User: The target is a DUF6455 domain-containing protein from Paracoccaceae.

Target sequence: MIGYVEAPMAWGLTRGMARVLDVNLTDAVVDGWMSREELAELVDRCQACDRAGDCVPWLGKTARAEALPAFCKNKSALEALRAV

Starting binder: SEKIFRKLKRALKRALKHAGKDESMIFFFKIVKKRVERLLKKMKGDDSKGVKDVLKKLLRILDKAKSSGKGMKHEDAKKFLEEMIKILDEYLQ

Predicted structure:
């Protein structure tokens, strides 16, 4: 699993997008809805993503939203977690 | 077991509010299916038969939802969610 030390920006962006959706990634893992490996996959997608130039400004101006922008590679996965 | 089923029901009801989001619904059904499969793996012995029967019924619906794949319509997703909620309600009464 990629930790904060290895990918601090990717973790920050992943948690930021989750926060805007009111999704707690730690609780999803602890409650058994997501494995640690599946969480790492979300972060890996952010690490490989070159859209931080779109992501960072959006997070800076958005406290809460019902949906993530179409450019986000984690959009469908994070939006699904809103129910859990 | 009752606590787990109430949490599952809550998740299904919350997903019902978002049933118009095609790709997120596919991921949601995947999440629920994996959860049901993990719970079934933990179920042992005869004293868990009623809970096991509920989980197997849910899994059959989740398998149908997976088979729909990218072609799943809003109406199909809603139907799957409502069927699963009904199964849980029958147990939780």
């Amino acid at each position: 699993m990629i930790g904060y030390v290895e990918a601090p920006m990717a973790w920050g962006l992943t948690r930021g997008m989750a926060r805007v959706l009111d999704v707690n990634l730690t609780d999803a893992v602890v409650d058994g809805w997501m494995s640690r490996e599946e969480l790492a996959e979300l972060v890996d997608r952010c690490q490989a993503c070159d859209r931080a130039g779109d992501c960072v400004p959006w997070l800076g101006k958005t406290a809460r939203a019902e949906a993530l922008p179409a450019f986000c590679k984690n959009k469908s996965a994070l939006e699904a977690l809103r129910a859990v | 077991s009752e606590k787990i089923f109430r949490k599952l029901k809550r998740a299904l009801k919350r997903a019902l509010k978002h049933a118009g989001k095609d790709e997120s619904m596919i991921f949601f059904f995947k999440i629920v299916k994996k959860r049901v499969e993990r719970l079934l793996k933990k179920m042992k012995g005869d004293d868990s038969k009623g809970v096991k029967d509920v989980l197997k019924k849910l899994l059959r619906i989740l398998d149908k939802a997976k088979s729909s794949g990218k072609g799943m319509k809003h109406e199909d997703a809603k139907k799957f969610l409502e069927e699963m909620i009904k199964i849980l309600d029958e147990y939780l009464q």

Expert: All structures and binding effects here are computed rather than measured, and may be mistaken.

User: I'm worried the binder mutations F27H and K34L might wreck binding. Should I be?

Expert: Yes, binding is predicted to worsen. His27 keeps Phe27's contacts with target Ser76 and Ala77, but Leu34 cannot form Lys34's salt bridge to target Glu38, a plausible cost. The starting binder remains the reference, the best design so far, on which each trial builds.

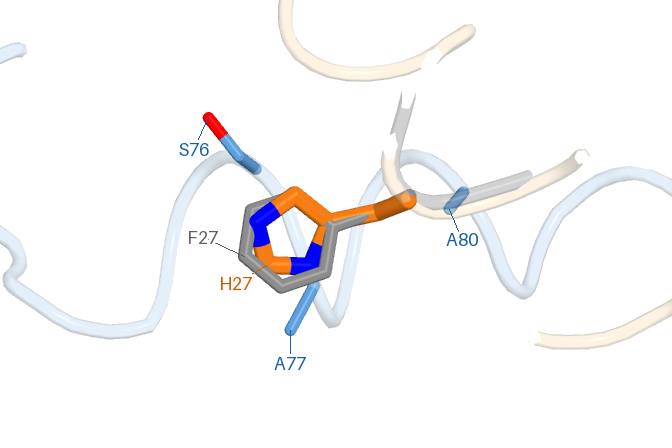
F27H beside target Ser76, Ala77 and Ala80, with the old side chain gray, the new orange and target residues blue. Each close-up shows one of several predicted models, with close polar atoms joined by dashes; the description keeps to bonds found in a majority of the models.

User: Rank L8E, R14M and E23L together against the reference.

Expert: The reference is predicted to bind far more strongly. The variant sits differently, losing Leu8's packing against target Trp33 and the hydrogen bonds from Arg14 and Glu23 to target Arg82 and Ser76.

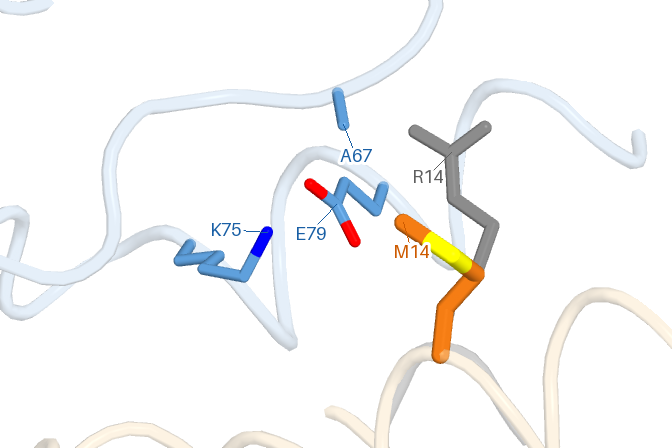
R14M near target Ala67 and Glu79, with the old binder overlaid on the new pose.

User: True or false: with R10H, E23K and F27H, the binder binds less well.

Expert: True, far less well in the prediction. His27 preserves the packing, but reversing Glu23's charge removes its hydrogen bond to target Ser76. Binder Ser24 also stops resting on that serine, and His10 lacks Arg10's faint contact with target Val84.

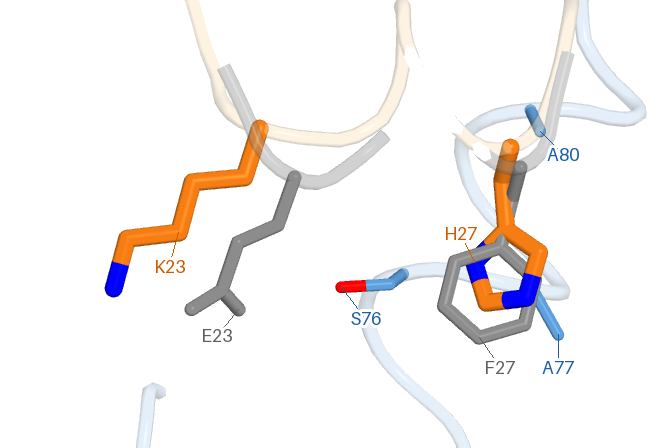
F27H and E23K beside target Ser76, Ala77 and Ala80.

User: Could you help me understand how L8F, A11P and S24G affect recognition?

Expert: Predicted recognition suffers. Phe8 and Pro11 still meet target Trp33, but Gly24 gives up Ser24's packing against target Ser76, Glu79 and Ala80. Proline and glycine may also destabilise their helices.

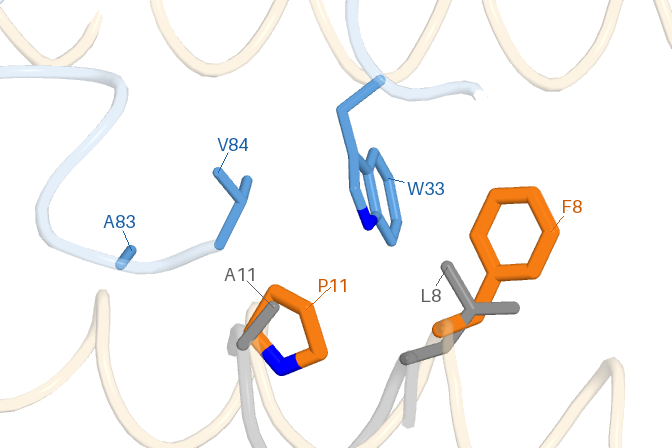
A11P and L8F beside target Trp33, Ala83 and Val84.

User: Should I worry that K7I and R14F might wreck binding?

Expert: Yes, predicted binding is far worse. No reliable placement emerges, so the new contacts are unknown. Phenylalanine's side chain cannot replace Arg14's hydrogen bond to the backbone of target Arg82, which may contribute.

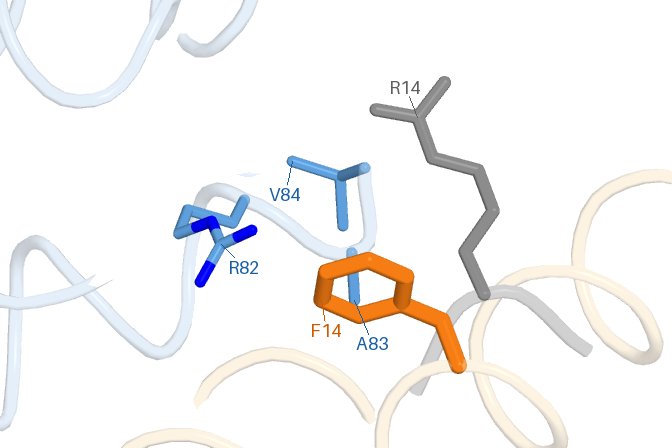
R14F with target Arg82, Ala83 and Val84.

User: Which binds more strongly, A11V with R14G or the reference?

Expert: The reference, by a wide predicted margin. The binder shifts, Gly14 loses Arg14's hold on target Arg82 and Ala83, and Val11 meets target Ala83 where Ala11 met Trp33.

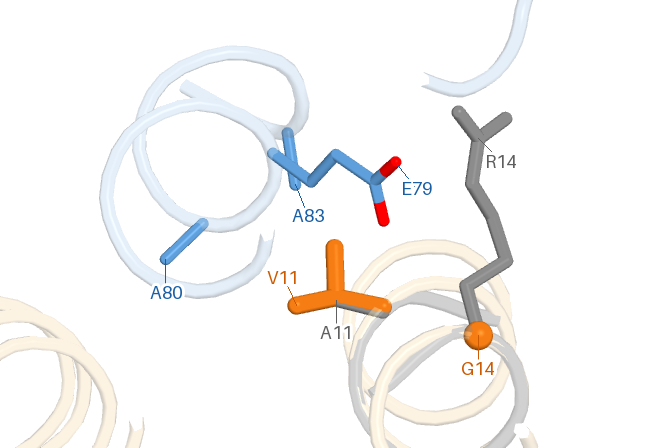
A11V and R14G near target Glu79, Ala80 and Ala83, with the old binder overlaid on the new pose.

User: True or false: S24T with R35D weakens binding.

Expert: True, as modelled. Asp35 loses Arg35's hydrogen bond to the backbone of target Asp31. The binder adopts another pose, with Thr24 against target Arg45 and Ala77, so neither mutation can be judged alone.

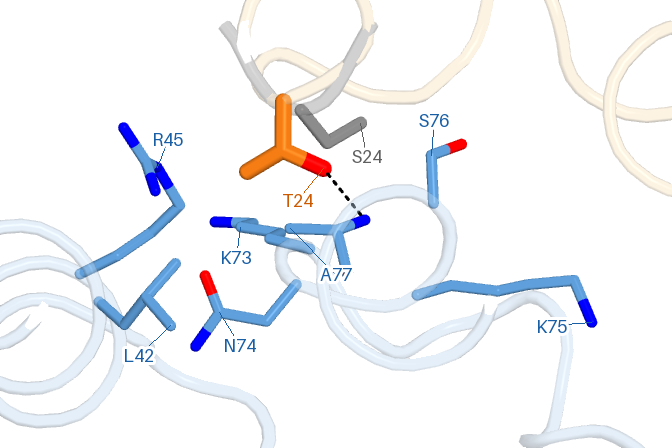
S24T near target Arg45 and Ala77, with the old binder overlaid on the new pose.

User: I wonder what H18R, F27A and F28L do to recognition.

Expert: It is predicted to suffer. Without the aromatic rings, Ala27 no longer reaches target Ala77 and Leu28 only grazes target Ala83. Arg18 also brings a like charge near target Arg82.

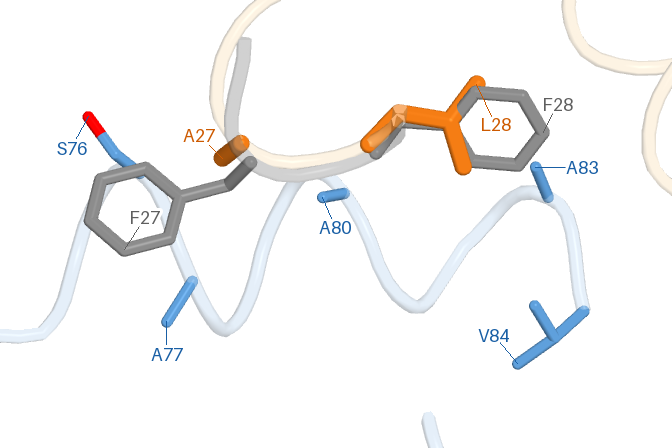
F27A and F28L beside target Ser76, Ala77 and Ala83.

User: I'm worried about R10H with K34G. Should I be?

Expert: Yes, binding is expected to weaken. His10 settles against target Val84, but the binder shifts and Lys34's salt bridge to target Glu38 disappears. Both trials removing this lysine fare worse, suggesting the charge pair matters.

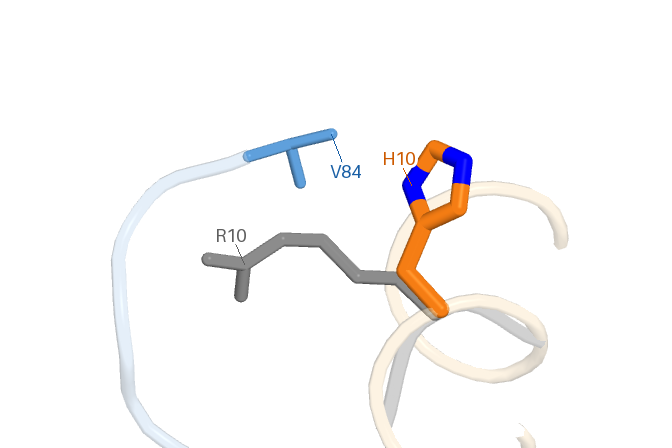
R10H beside target Val84, with the old binder overlaid on the new pose.

User: Rank S24G, I31T and V32A together against the reference.

Expert: The reference is far stronger in the prediction. Ile31 nestles against target Trp33 and Leu81, which the smaller, polar Thr31 only brushes. Gly24 also sheds packing, while binder position 32 stays marginal. Poorer hydrophobic coverage is a likely cause.

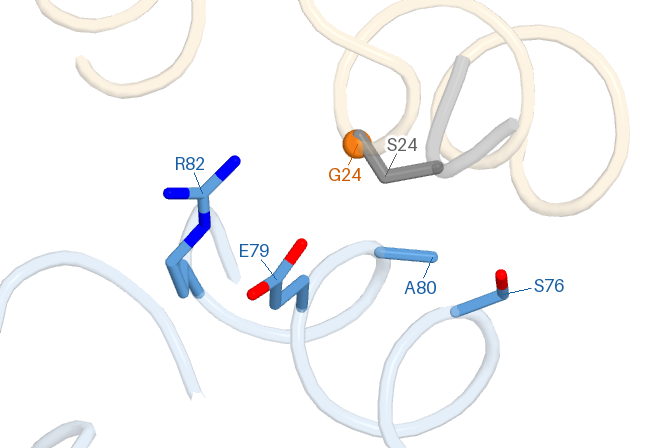
S24G beside target Ser76, Glu79 and Ala80.

User: True or false: L8I with H18R binds less well than the reference.

Expert: False; it is predicted to bind better and becomes the reference. Ile8 keeps Leu8's contact with target Trp33. Arg18 lies against target Arg82, as His18 did, and adds a salt bridge to target Glu66 that may offset repulsion between the arginines. Binder Arg14 gains a hydrogen bond to target Val84's backbone.

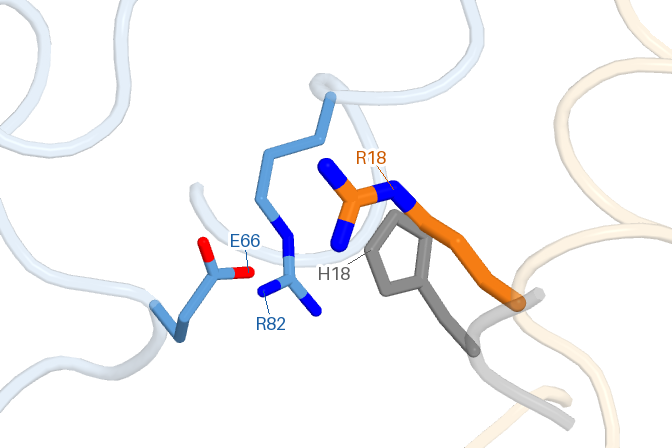
H18R beside target Glu66 and Arg82.

User: Help me understand how F28L and G69P affect recognition.

Expert: Predicted recognition suffers greatly, and the contacts don't explain why. Leu28 meets target Ala83 just as Phe28 does, and binder loop position 69 makes no lasting target contact either way.

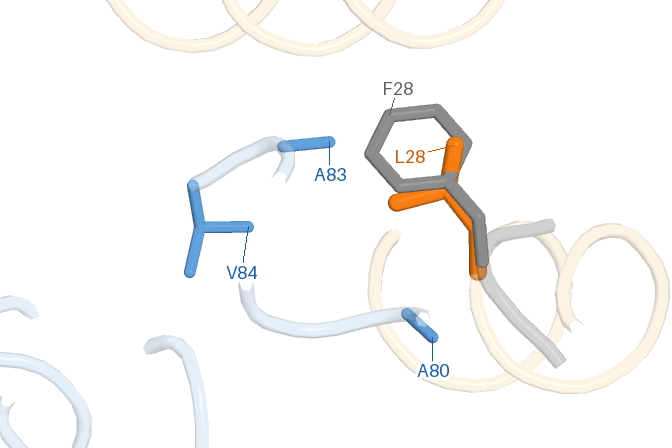
F28L beside target Ala80, Ala83 and Val84.

User: Should I fear that R10L, A15K and E23V might ruin binding?

Expert: Yes, computed binding falls sharply. Leu10 and Val23 stay off the target, while Lys15 presses on target Ala83, which Ala15 only skimmed. The longer side chain may crowd its neighbours, since binder Arg14 loses its hydrogen bond to target Arg82 and Arg18 loses its packing there.

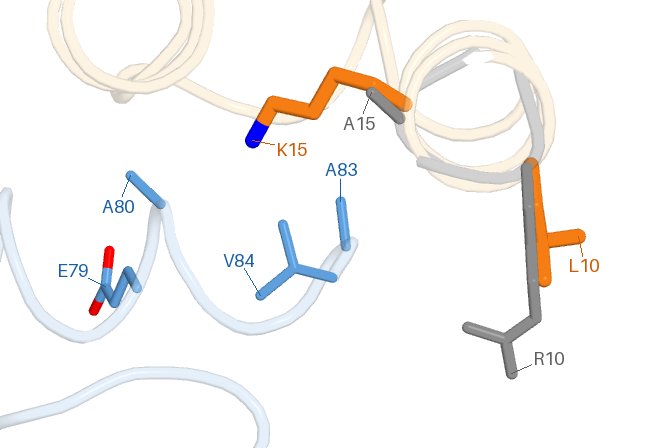
A15K and R10L near target Ala83 and Val84.

User: Which is stronger, the reference or a variant with S24V, R35A and A65V?

Expert: The variant is predicted to be stronger, so all three mutations carry forward. Val24 fits against target Ser76, Glu79 and Ala80, where Ser24 had lost steady contact. Ala35 gives up the hydrogen bond to target Asp31 but stays against target Trp33, whose backbone gains a bond from binder Arg38. Val65 is outside the interface. Val24's packing may help, though it isn't tested alone.

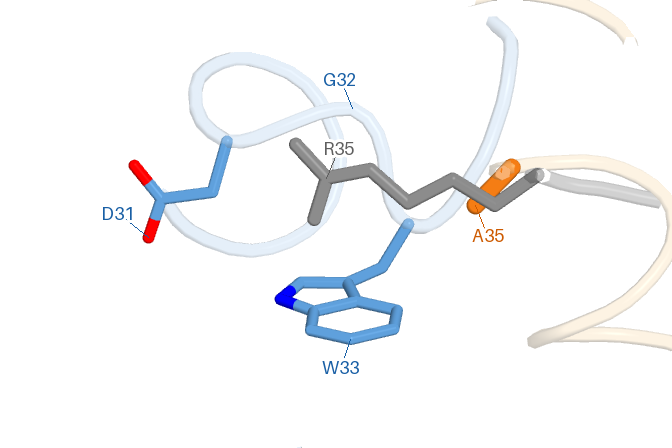
R35A beside target Asp31, Gly32 and Trp33.

User: True or false: K3E with S68E weakens binding.

Expert: False; predicted binding is about the same, and the reference stays. Neither position engages the target before or after, which probably explains the tolerance.

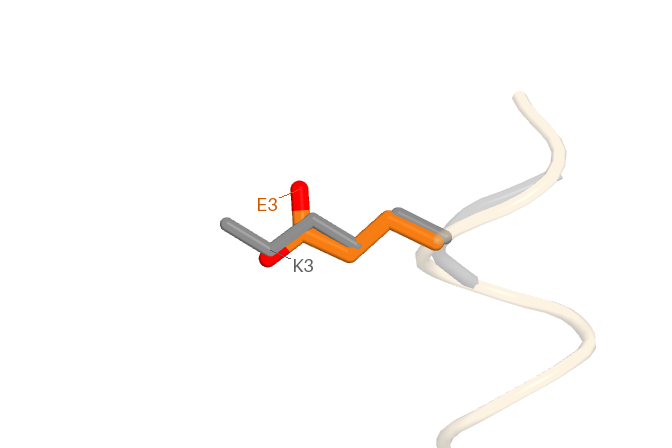
K3E, with no target residue close enough to draw.

User: I wonder how E23P, F27A and M72Y affect recognition.

Expert: It looks essentially unchanged in the prediction, so they aren't kept. Pro23 loosens contact with target Ser76, Ala27 loses target Ala77, and Tyr72 stays off the interface. A new hydrogen bond from binder Arg18 to target Arg82's backbone may compensate.

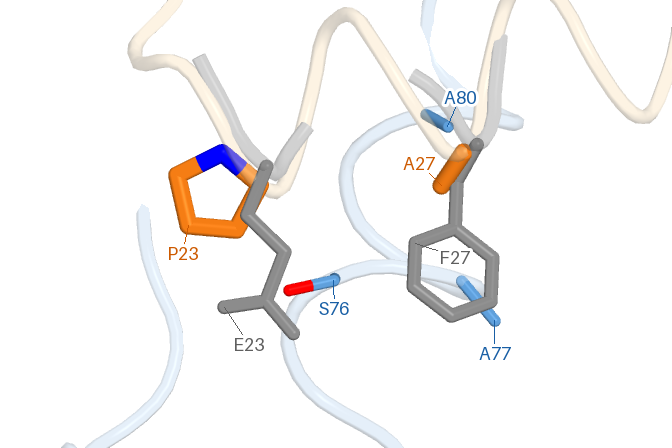
F27A and E23P beside target Ser76, Ala77 and Ala80.

User: Should K7R, F27A and F28L worry me?

Expert: Yes, binding is predicted to worsen. Arg7 preserves the salt bridge Lys7 now makes with target Asp31, and Leu28 still meets target Ala83. However, Ala27 loses target Ala77, and binder Arg14 loses its bond to target Arg82. Since the previous trial tolerates F27A, suspicion leans toward F28L.

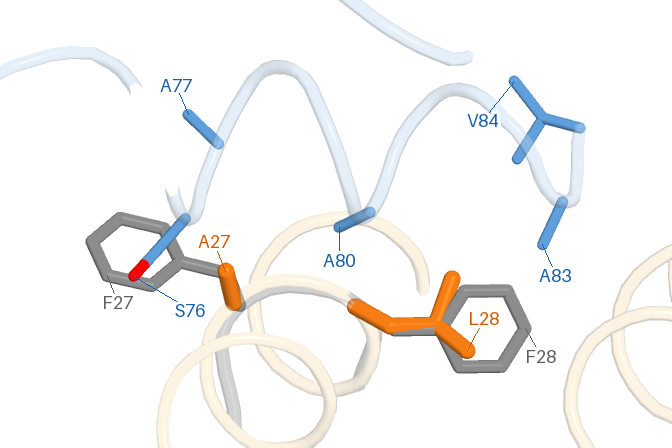
F27A and F28L beside target Ser76, Ala77 and Ala83.

User: Rank I8L with A11G against the reference.

Expert: The reference is predicted to bind far more strongly. Leu8 meets target Trp33 more fully, but Gly11 loses Ala11's packing against target Trp33 and Val84. Binder Arg14's bond to target Arg82 and Ala35's packing on target Trp33 also go. Glycine may leave a gap and loosen the helix.

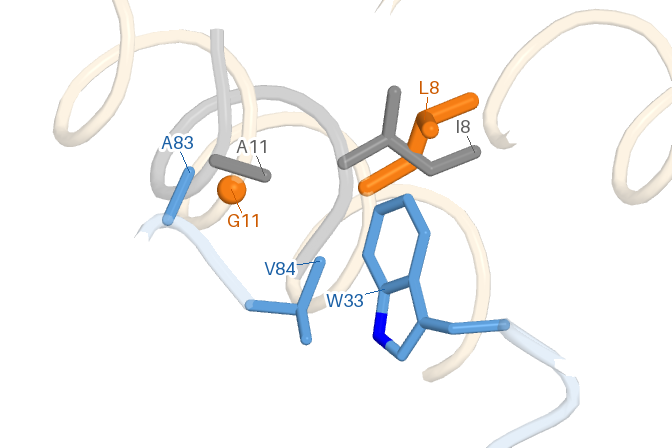
A11G and I8L beside target Trp33, Ala83 and Val84.

User: Which design is best overall, and what does this target want?

Expert: The best carries L8I, H18R, S24V, R35A and A65V. It is predicted to bind far better than the start, with a confidently modelled interface.

Final binder: SEKIFRKIKRALKRALKRAGKDEVMIFFFKIVKKAVERLLKKMKGDDSKGVKDVLKKLLRILDKVKSSGKGMKHEDAKKFLEEMIKILDEYLQ

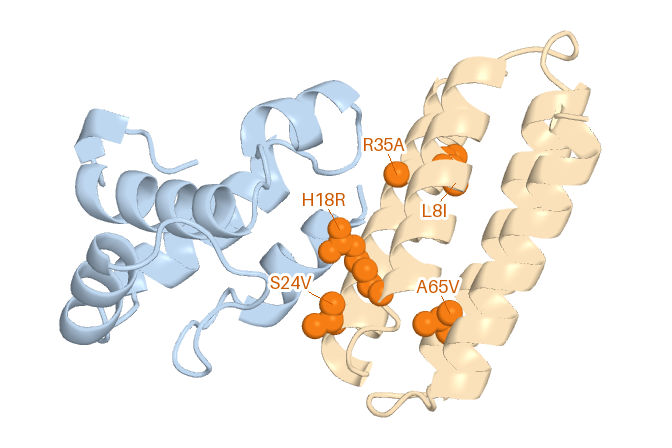
The final complex, with the target pale blue, the binder pale orange and mutated side chains as orange spheres.

The predictions favor a nonpolar face across the binder's first two helices. Small Ala11 and Ala35 join the larger Ile31 around target Trp33, while Val24, Phe27 and Phe28 cover the target helix from Ser76 to Ala83. Phe27 seems more replaceable than Phe28.

Around that face they favor long, positive binder side chains: Arg14 bonding to the backbone of target Arg82 and Val84, Arg18 against target Arg82, Lys7 pairing with target Asp31, and Lys34 and Arg38 with target Glu38. Arg38 also bonds to the backbone of target Gly32 and Trp33.

They disfavor replacing binder Arg14 or Lys34, and placing glycine at 11 or 24, lysine at 15, leucine at 28 or threonine at 31. Every trial combines mutations, so each of these preferences is an inference.